# Designing a nanobody against a Pseudidiomarina Tll0287-like domain-containing protein

Target sequence: MKRLILMVFLFSTSVLADDQQRIEQSRHLAMELGQKLSSELMVAMKAEGAVHAISVCNERAPEIAAGLSQNNNARVGRTALRVRNPNNAPTGEHKAVMQYFQARLAKEPNTVPEVLFTASNGEQHYMRAIPMQPQCAACHGSNIAPEVRNAIAQKYPNDQATGFEVGDLRGSFLIRWLAE

Starting nanobody, numbered sequentially rather than by an antibody scheme: EVQLVESGGGLVQPGGSLRLSCAASGFTISKSGMSWVRQAPGKGLEWIGRIEDLPLRFYNPSLKSLVTISRDNSKNTLYLQMNSLRAEDTATYYCAKARSDGNTIIFNYSNLDYWGQGTTVTVSS

Computed backbone of the complex, before any changes:
Amino acid sequence: MKRLILMVFLFSTSVLADDQQRIEQSRHLAMELGQKLSSELMVAMKAEGAVHAISVCNERAPEIAAGLSQNNNARVGRTALRVRNPNNAPTGEHKAVMQYFQARLAKEPNTVPEVLFTASNGEQHYMRAIPMQPQCAACHGSNIAPEVRNAIAQKYPNDQATGFEVGDLRGSFLIRWLAE
Amino acid sequence: EVQLVESGGGLVQPGGSLRLSCAASGFTISKSGMSWVRQAPGKGLEWIGRIEDLPLRFYNPSLKSLVTISRDNSKNTLYLQMNSLRAEDTATYYCAKARSDGNTIIFNYSNLDYWGQGTTVTVSS
């Protein structure tokens, strides 16, 4: 045990430093994406309400994600088990992580779990849970106004992202760092 | 005191299969993240995979088709099943316990705070 601890110490200090930097970079990008999307949503909601906000998010969310991706040599975005935008559909690895996030949130509701892993294609992927918040209920809850439901159906005819309760896993941030 | 004791290593022919065991004491295996890691002679550590306290398992992509991690909670024991073994799979295999500190999981060997002494697997004709 002592000999193994010494060997692990030498390797662990290098790996821990690189991983911590990648976690911090990814967390910052996820937070920035979330803040920019929330800001766009809030402005749109205030200006013309939830129906207008759906159109604004449909148009702006991909632009914001693309801008962050280009500036950081990474693919910055979101995914979910039940997607509103089909372009955010998860891989099997992402599904496994989100199923874990669901189970963790059910057990410990006030946590925000996050993972860093090497995906099958050699990229490092970061995922951070997005729990359902009370302000999300207008568009993602179980009691959505008819005009909002109609607007969702028009913009997202294959939408799966309703019927959430506060504390449910709404989705996950997904940061994919390109393999070197 | 946390202790991990690997067993089941030995000599195996190429193409063969082997199941390694890791007997845990001083903690409840079903409540912890657990990993297998290996080290070939003269090489660095290679993370094999990890199983969580909740239903999540991740594997090193280069080994994913060759290995399966499982556990028996009633025996407080972790297992590594290895199939289609090759000469490059010759290594010392370690069982390790993940840190239980916060919301962040890193799927490699960086979050592992307790390690066993290892069991040696030799794949040779």

All structures and binding changes here are computed predictions, not experimental observations.

## Design 1

How does Asn111Tyr compare in affinity with the starting nanobody, the first working design?

Prediction: It falls short and is set aside. In CDR3, Asn111 only grazes target Leu16, whereas tyrosine rests against it. That added contact does not explain the decline.

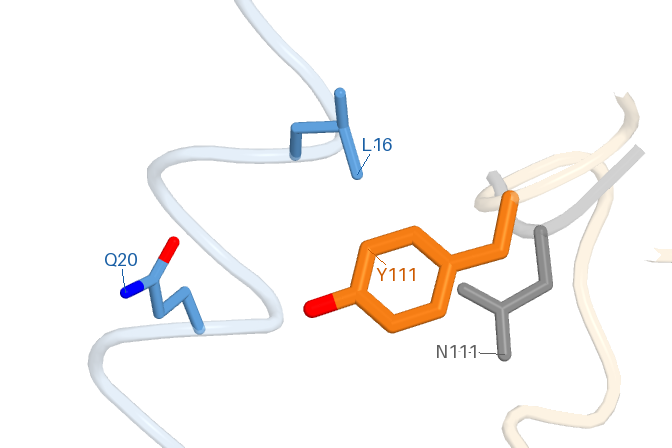
Asn111Tyr, with the old side chain gray, the new one orange, and target Leu16 and Gln20 blue. The close-ups each come from a single predicted structure, whose polar contacts are dashed; some don't hold up in repeat predictions, and the text doesn't count them.

## Design 2

Which way does affinity move with Tyr109Pro?

Prediction: Downward. CDR3's Tyr109 lies against target Val15, but proline finds no lasting partner. The nanobody shifts, and its Leu56 leaves target Ala96. Proline's restricted backbone may distort this part of the loop.

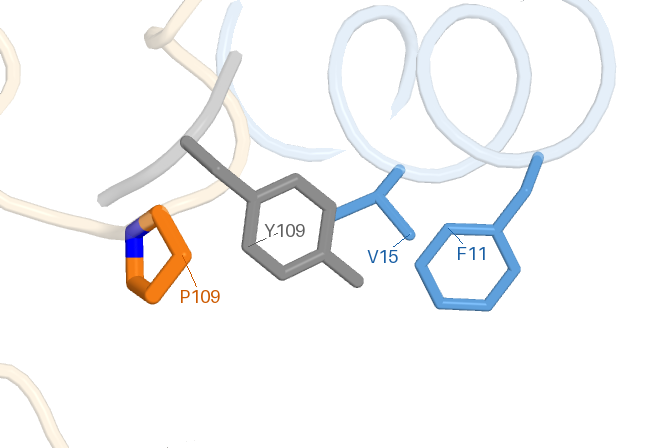
Tyr109Pro, with target Phe11 and Val15.

## Design 3

Does Asp53Ile + Ser110Asp bind more tightly than the working design?

Prediction: No; modelled binding is far weaker, with no reliable placement on the target. Isoleucine cannot keep the salt bridge from CDR2's Asp53 to target Arg104. CDR3's Ser110 touches target Leu16 and hydrogen-bonds to target Asp19, which could repel an incoming aspartate. Either substitution may be responsible.

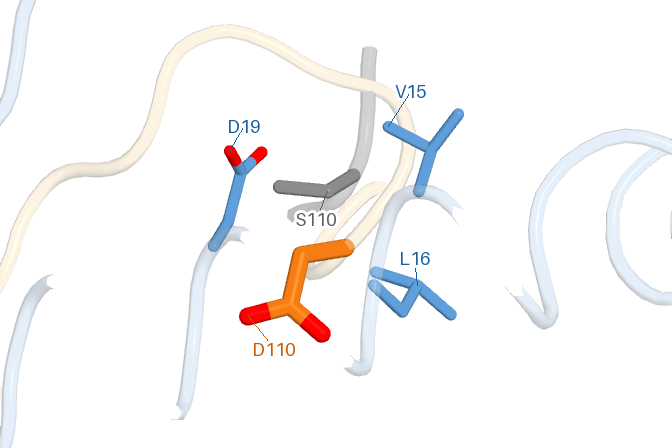
Ser110Asp, with target Val15, Leu16 and Asp19.

## Design 4

How does Ile105Val compare with the working design in affinity?

Prediction: It comes out ahead and becomes the working design. One carbon smaller, this CDR3 side chain gives up contact with target Tyr100, while its backbone stays hydrogen-bonded to Glu114 and Leu116 in a target strand. Binder Leu56 gains packing with target Val97, and binder Ser110 with target Asp19. Valine suits an extended backbone and may let the surfaces settle closer.

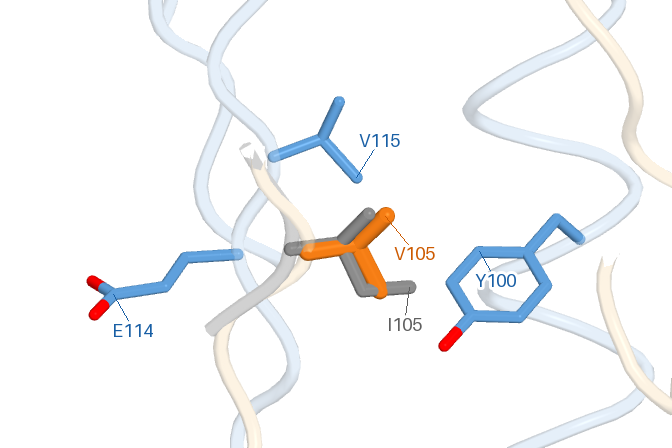
Ile105Val, with target Tyr100, Glu114 and Val115.

## Design 5

In which direction does Leu54Tyr + Ile106Leu + Ser110Lys take affinity?

Prediction: Steeply downward, and the bound arrangement is uncertain. In the working design, CDR2's Leu54 nestles against Tyr100, Ala103 and Arg104 on a target helix, while CDR3's Ile106 meets target Asp19 and Ile23. Reshaping both and replacing the small Ser110 beside target Asp19 may spoil the fit, although lysine's charge looks complementary.

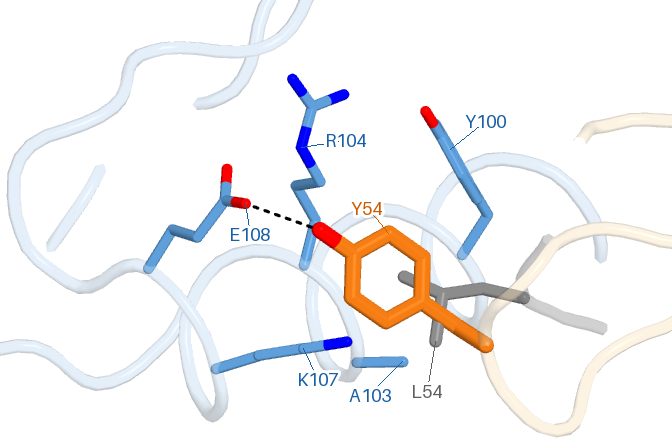
Leu54Tyr, with target Tyr100, Ala103 and Arg104.

## Design 6

Does Leu54Glu + Asn108Phe + Ser110Tyr tighten binding over the working design?

Prediction: No; expected binding is much weaker, and no dependable complex emerges. Glutamate puts charge where binder Leu54 offers hydrophobic packing. Binder Asn108 and Ser110, both hydrogen-bonded to target Asp19, become bulky aromatics. These possible costs cannot be separated.

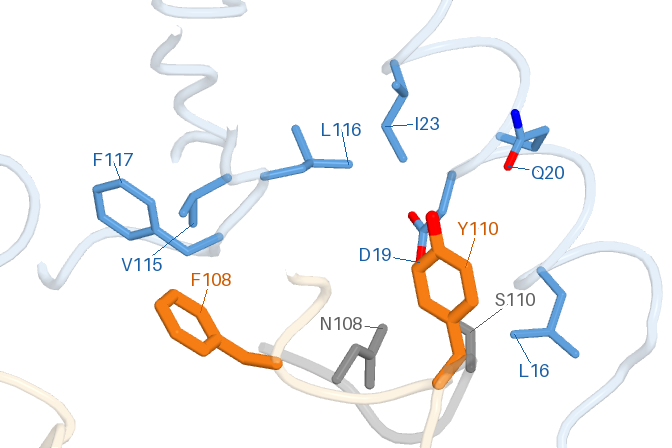
Asn108Phe + Ser110Tyr, with target Leu16, Asp19, Ile23 and Leu116.

## Design 7

How does the affinity of Pro55Gly measure up to the working design's?

Prediction: It falls far short. CDR2's Pro55 merely brushes target Tyr100, and glycine makes no persistent contact. Binder Glu52 gains contact with that tyrosine, but binder Asp53, Leu56 and Phe58 lose target Lys107, Val97 and Glu93, respectively. Proline probably holds the loop in shape for its neighbours.

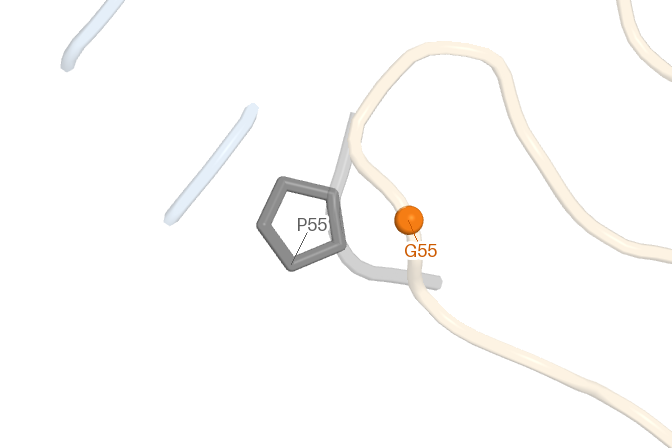
Pro55Gly, with the old binder overlaid on the new pose and no target residue near enough to draw.

## Design 8

Where does affinity go with Leu54Phe + Phe58Tyr + Tyr109Phe?

Prediction: Sharply downward, leaving the nanobody's position unresolved. CDR2's Phe58 sits against target Glu93, Val97 and Phe117, where an added hydroxyl may fit poorly. A ring at binder position 54 could also crowd the target helix, while position 109, near target Val15, loses a hydroxyl. No single cause is isolated.

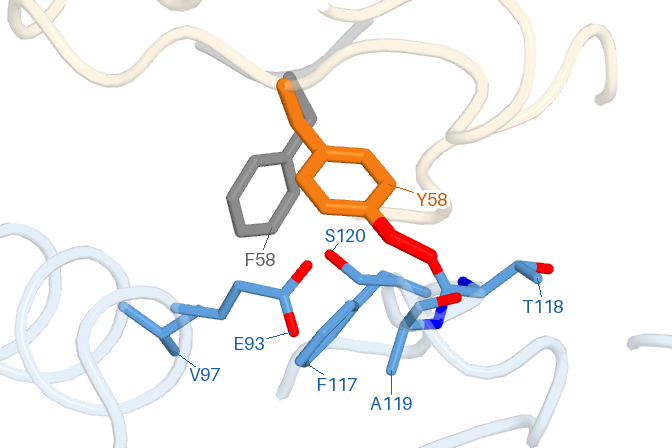
Phe58Tyr, with target Glu93, Val97 and Phe117.

## Design 9

Is Asp53Trp a tighter binder than the working design?

Prediction: No; computed binding is far weaker. Binder Asp53 forms salt bridges with target Arg104 and Lys107; tryptophan instead leans on target Arg104 and Glu108. Binder Gly102 and Asn103 gain hydrogen bonds to that arginine, but the packing gained in Design 4 disappears. The new contacts apparently cannot replace a negative charge beside this basic patch.

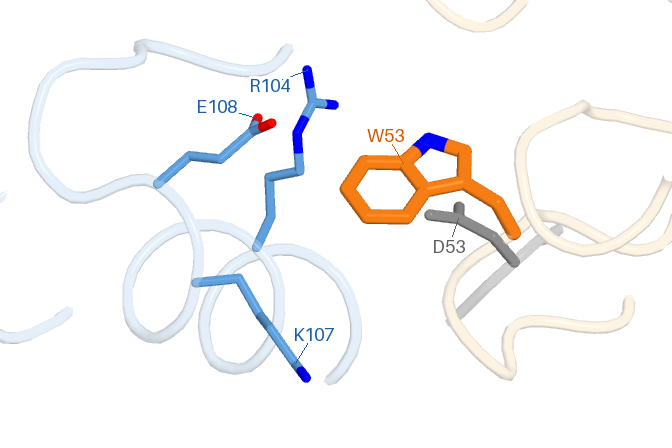
Asp53Trp, with target Arg104, Lys107 and Glu108.

## Design 10

How does Glu52Arg + Phe58Ile compare in affinity with the working design?

Prediction: It trails far behind, with no trustworthy bound structure. CDR2's Glu52 lightly touches target Tyr100 and Arg104, so arginine there may meet repulsion. Isoleucine also replaces the binder ring lying against target Glu93, Val97 and Phe117. Either could contribute.

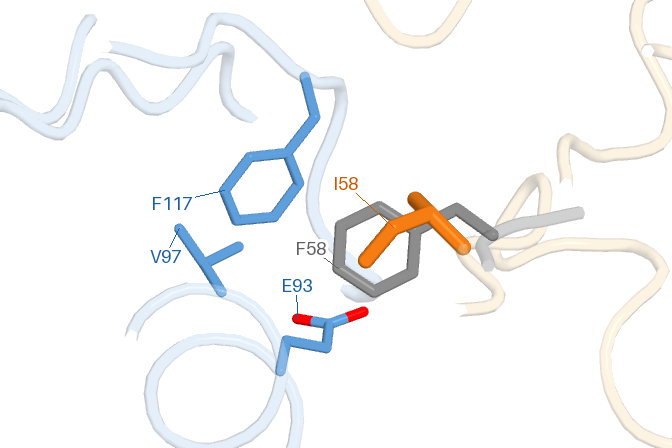
Phe58Ile, with target Glu93, Val97 and Phe117.

## Design 11

Which way does Val105Phe + Ile106Phe + Asp113Tyr move affinity?

Prediction: Far downward, and the new contacts cannot be assigned. Binder Val105 pairs with the target strand and Ile106 meets target Asp19 and Ile23, so two large rings might pry this segment away. CDR3's Asp113 scarcely reaches target Arg3, though its replacement may matter too.

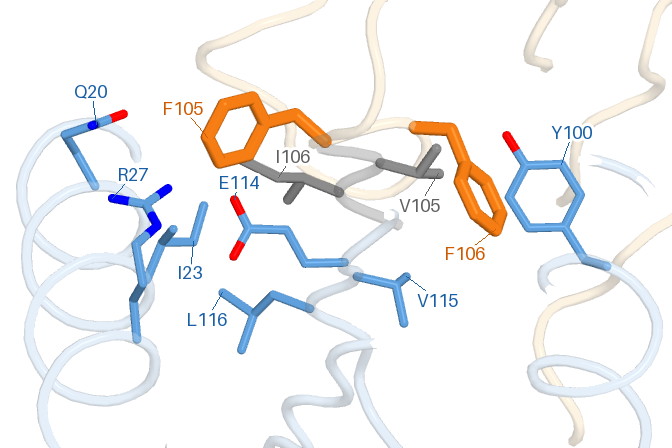
Val105Phe + Ile106Phe, with target Ile23, Tyr100, Glu114 and Leu116.

## Design 12

Does Phe58Leu + Ser100Tyr + Asn108Gly bind more tightly than the working design?

Prediction: Yes, modelled binding is tighter, and all three substitutions are carried forward. Binder Leu58 keeps target Phe117 but gives up Glu93 and Val97, and binder Gly108 loses the hydrogen bond to target Asp19. Neither serine nor tyrosine at CDR3 position 100 steadily touches the target. Binder Glu52 gains packing against target Tyr100, but the contacts do not readily explain the improvement.

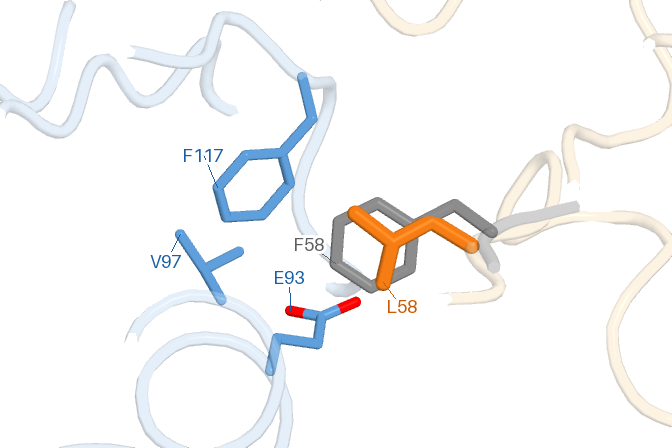
Phe58Leu, with target Glu93, Val97 and Phe117.

## Design 13

How does Leu54Phe + Leu58Val + Ile106Leu fare in affinity against the working design?

Prediction: It falls far short and cannot be placed reliably. Phenylalanine may crowd Leu54's site on the target helix, valine may be too short to reach target Phe117, and leucine alters the branching beside target Asp19. The chemistry stays hydrophobic, suggesting that shape matters.

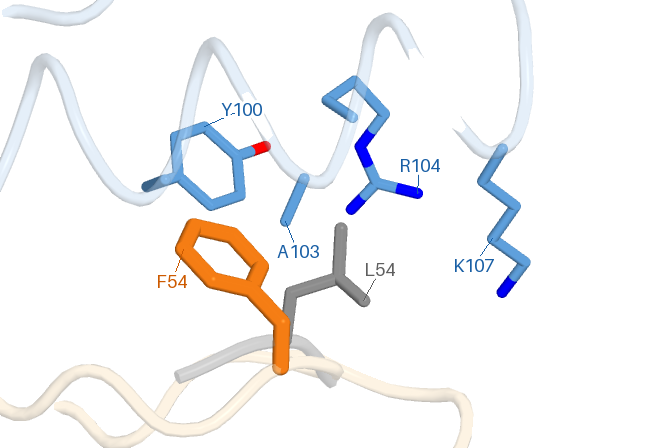
Leu54Phe, overlaid on the earlier design's pose, with target Tyr100, Ala103, Arg104 and Lys107.

## Design 14

In which direction does affinity move with Gly102Pro + Tyr109Leu?

Prediction: Upward, and both substitutions join the working design. CDR3's Gly102 has no stable partner, whereas proline rests on Glu108 and Thr111 in a target loop and may stiffen CDR3. Binder Tyr100 gains a hydrogen bond to target Glu108, and framework Lys64 a salt bridge to target Glu93. Binder Asn103 trades packing against target Val112 for a hydrogen bond to its backbone. These gains seem to outweigh binder positions 109 and 110 releasing target Val15, with Ser110 also leaving target Leu16. Neither substitution is tested alone.

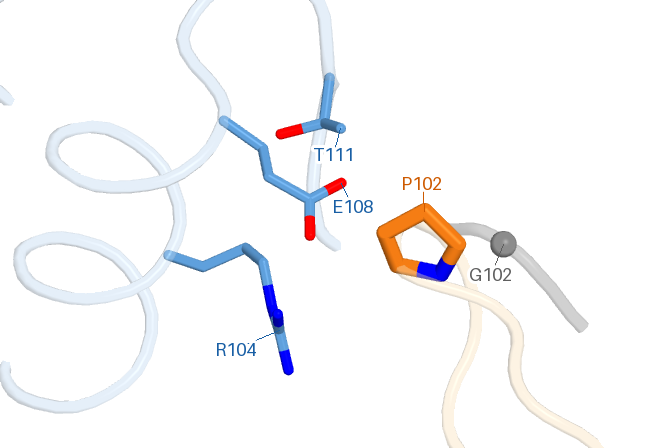
Gly102Pro, with target Arg104, Glu108 and Thr111.

## Design 15

Does Leu54Lys + Ile106Thr hold the target more tightly than the working design?

Prediction: No; expected binding is far weaker. Lysine loses Leu54's contacts with target Tyr100, Ala103 and Arg104, perhaps repelled by the basic patch. Binder Ile106 presses against target Asp19, Ile23 and Leu116, but threonine only skims the last two. The nanobody shifts, its Pro102 and Asn103 losing their packing against the target loop. Both polar replacements may contribute.

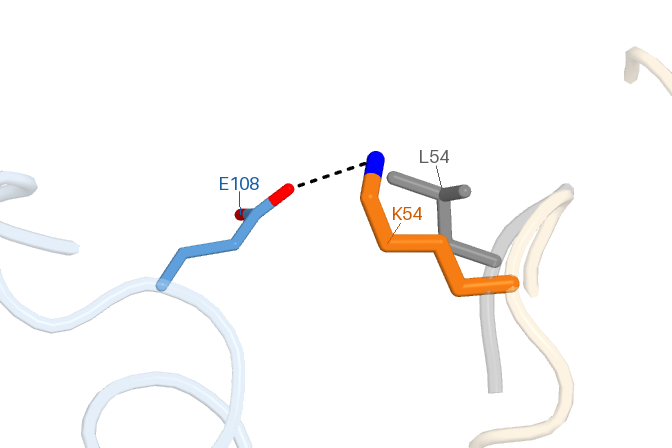
Leu54Lys, with the old binder overlaid on the new pose and target Glu108 drawn.

## What does this target want from a binder?

Design 14 is the best overall and is predicted to bind far better than the start, with a confidently modelled interface. It carries Phe58Leu + Ser100Tyr + Gly102Pro + Ile105Val + Asn108Gly + Tyr109Leu.

Final sequence: EVQLVESGGGLVQPGGSLRLSCAASGFTISKSGMSWVRQAPGKGLEWIGRIEDLPLRLYNPSLKSLVTISRDNSKNTLYLQMNSLRAEDTATYYCAKARYDPNTVIFGLSNLDYWGQGTTVTVSS

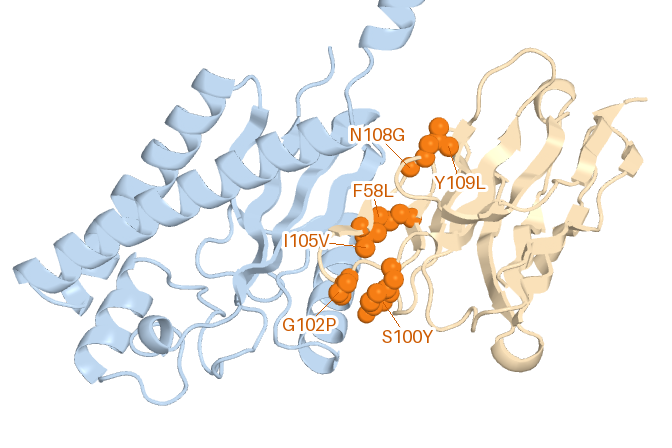
The whole final complex, with the target pale blue, the binder pale orange, and side chains that differ from the start as orange spheres.

The predictions favor a CDR3 whose Asn103, Val105 and Phe107 pair backbone to backbone with target Glu114 and Leu116. Compact valine at 105 is the only substitution shown to help alone. Around this segment, the best design places Pro102 against the target loop, hydrophobic Ile106 against target Ile23 and Leu116, and small, polar Ser110 beside target Asp19.

In CDR2, they favor acidic Asp53 facing target Arg104 and Lys107, rigid Pro55, and leucines at 54 and 56 along the target helix. Binder Leu58 suffices against target Phe117.

The predictions argue most directly against tryptophan at binder position 53, glycine at 55, proline at 109 and tyrosine at 111. Every design replacing binder Leu54, Ile106 or Ser110 also fares far worse, though always with several substitutions together, so these residues are best retained even though their individual importance remains uncertain.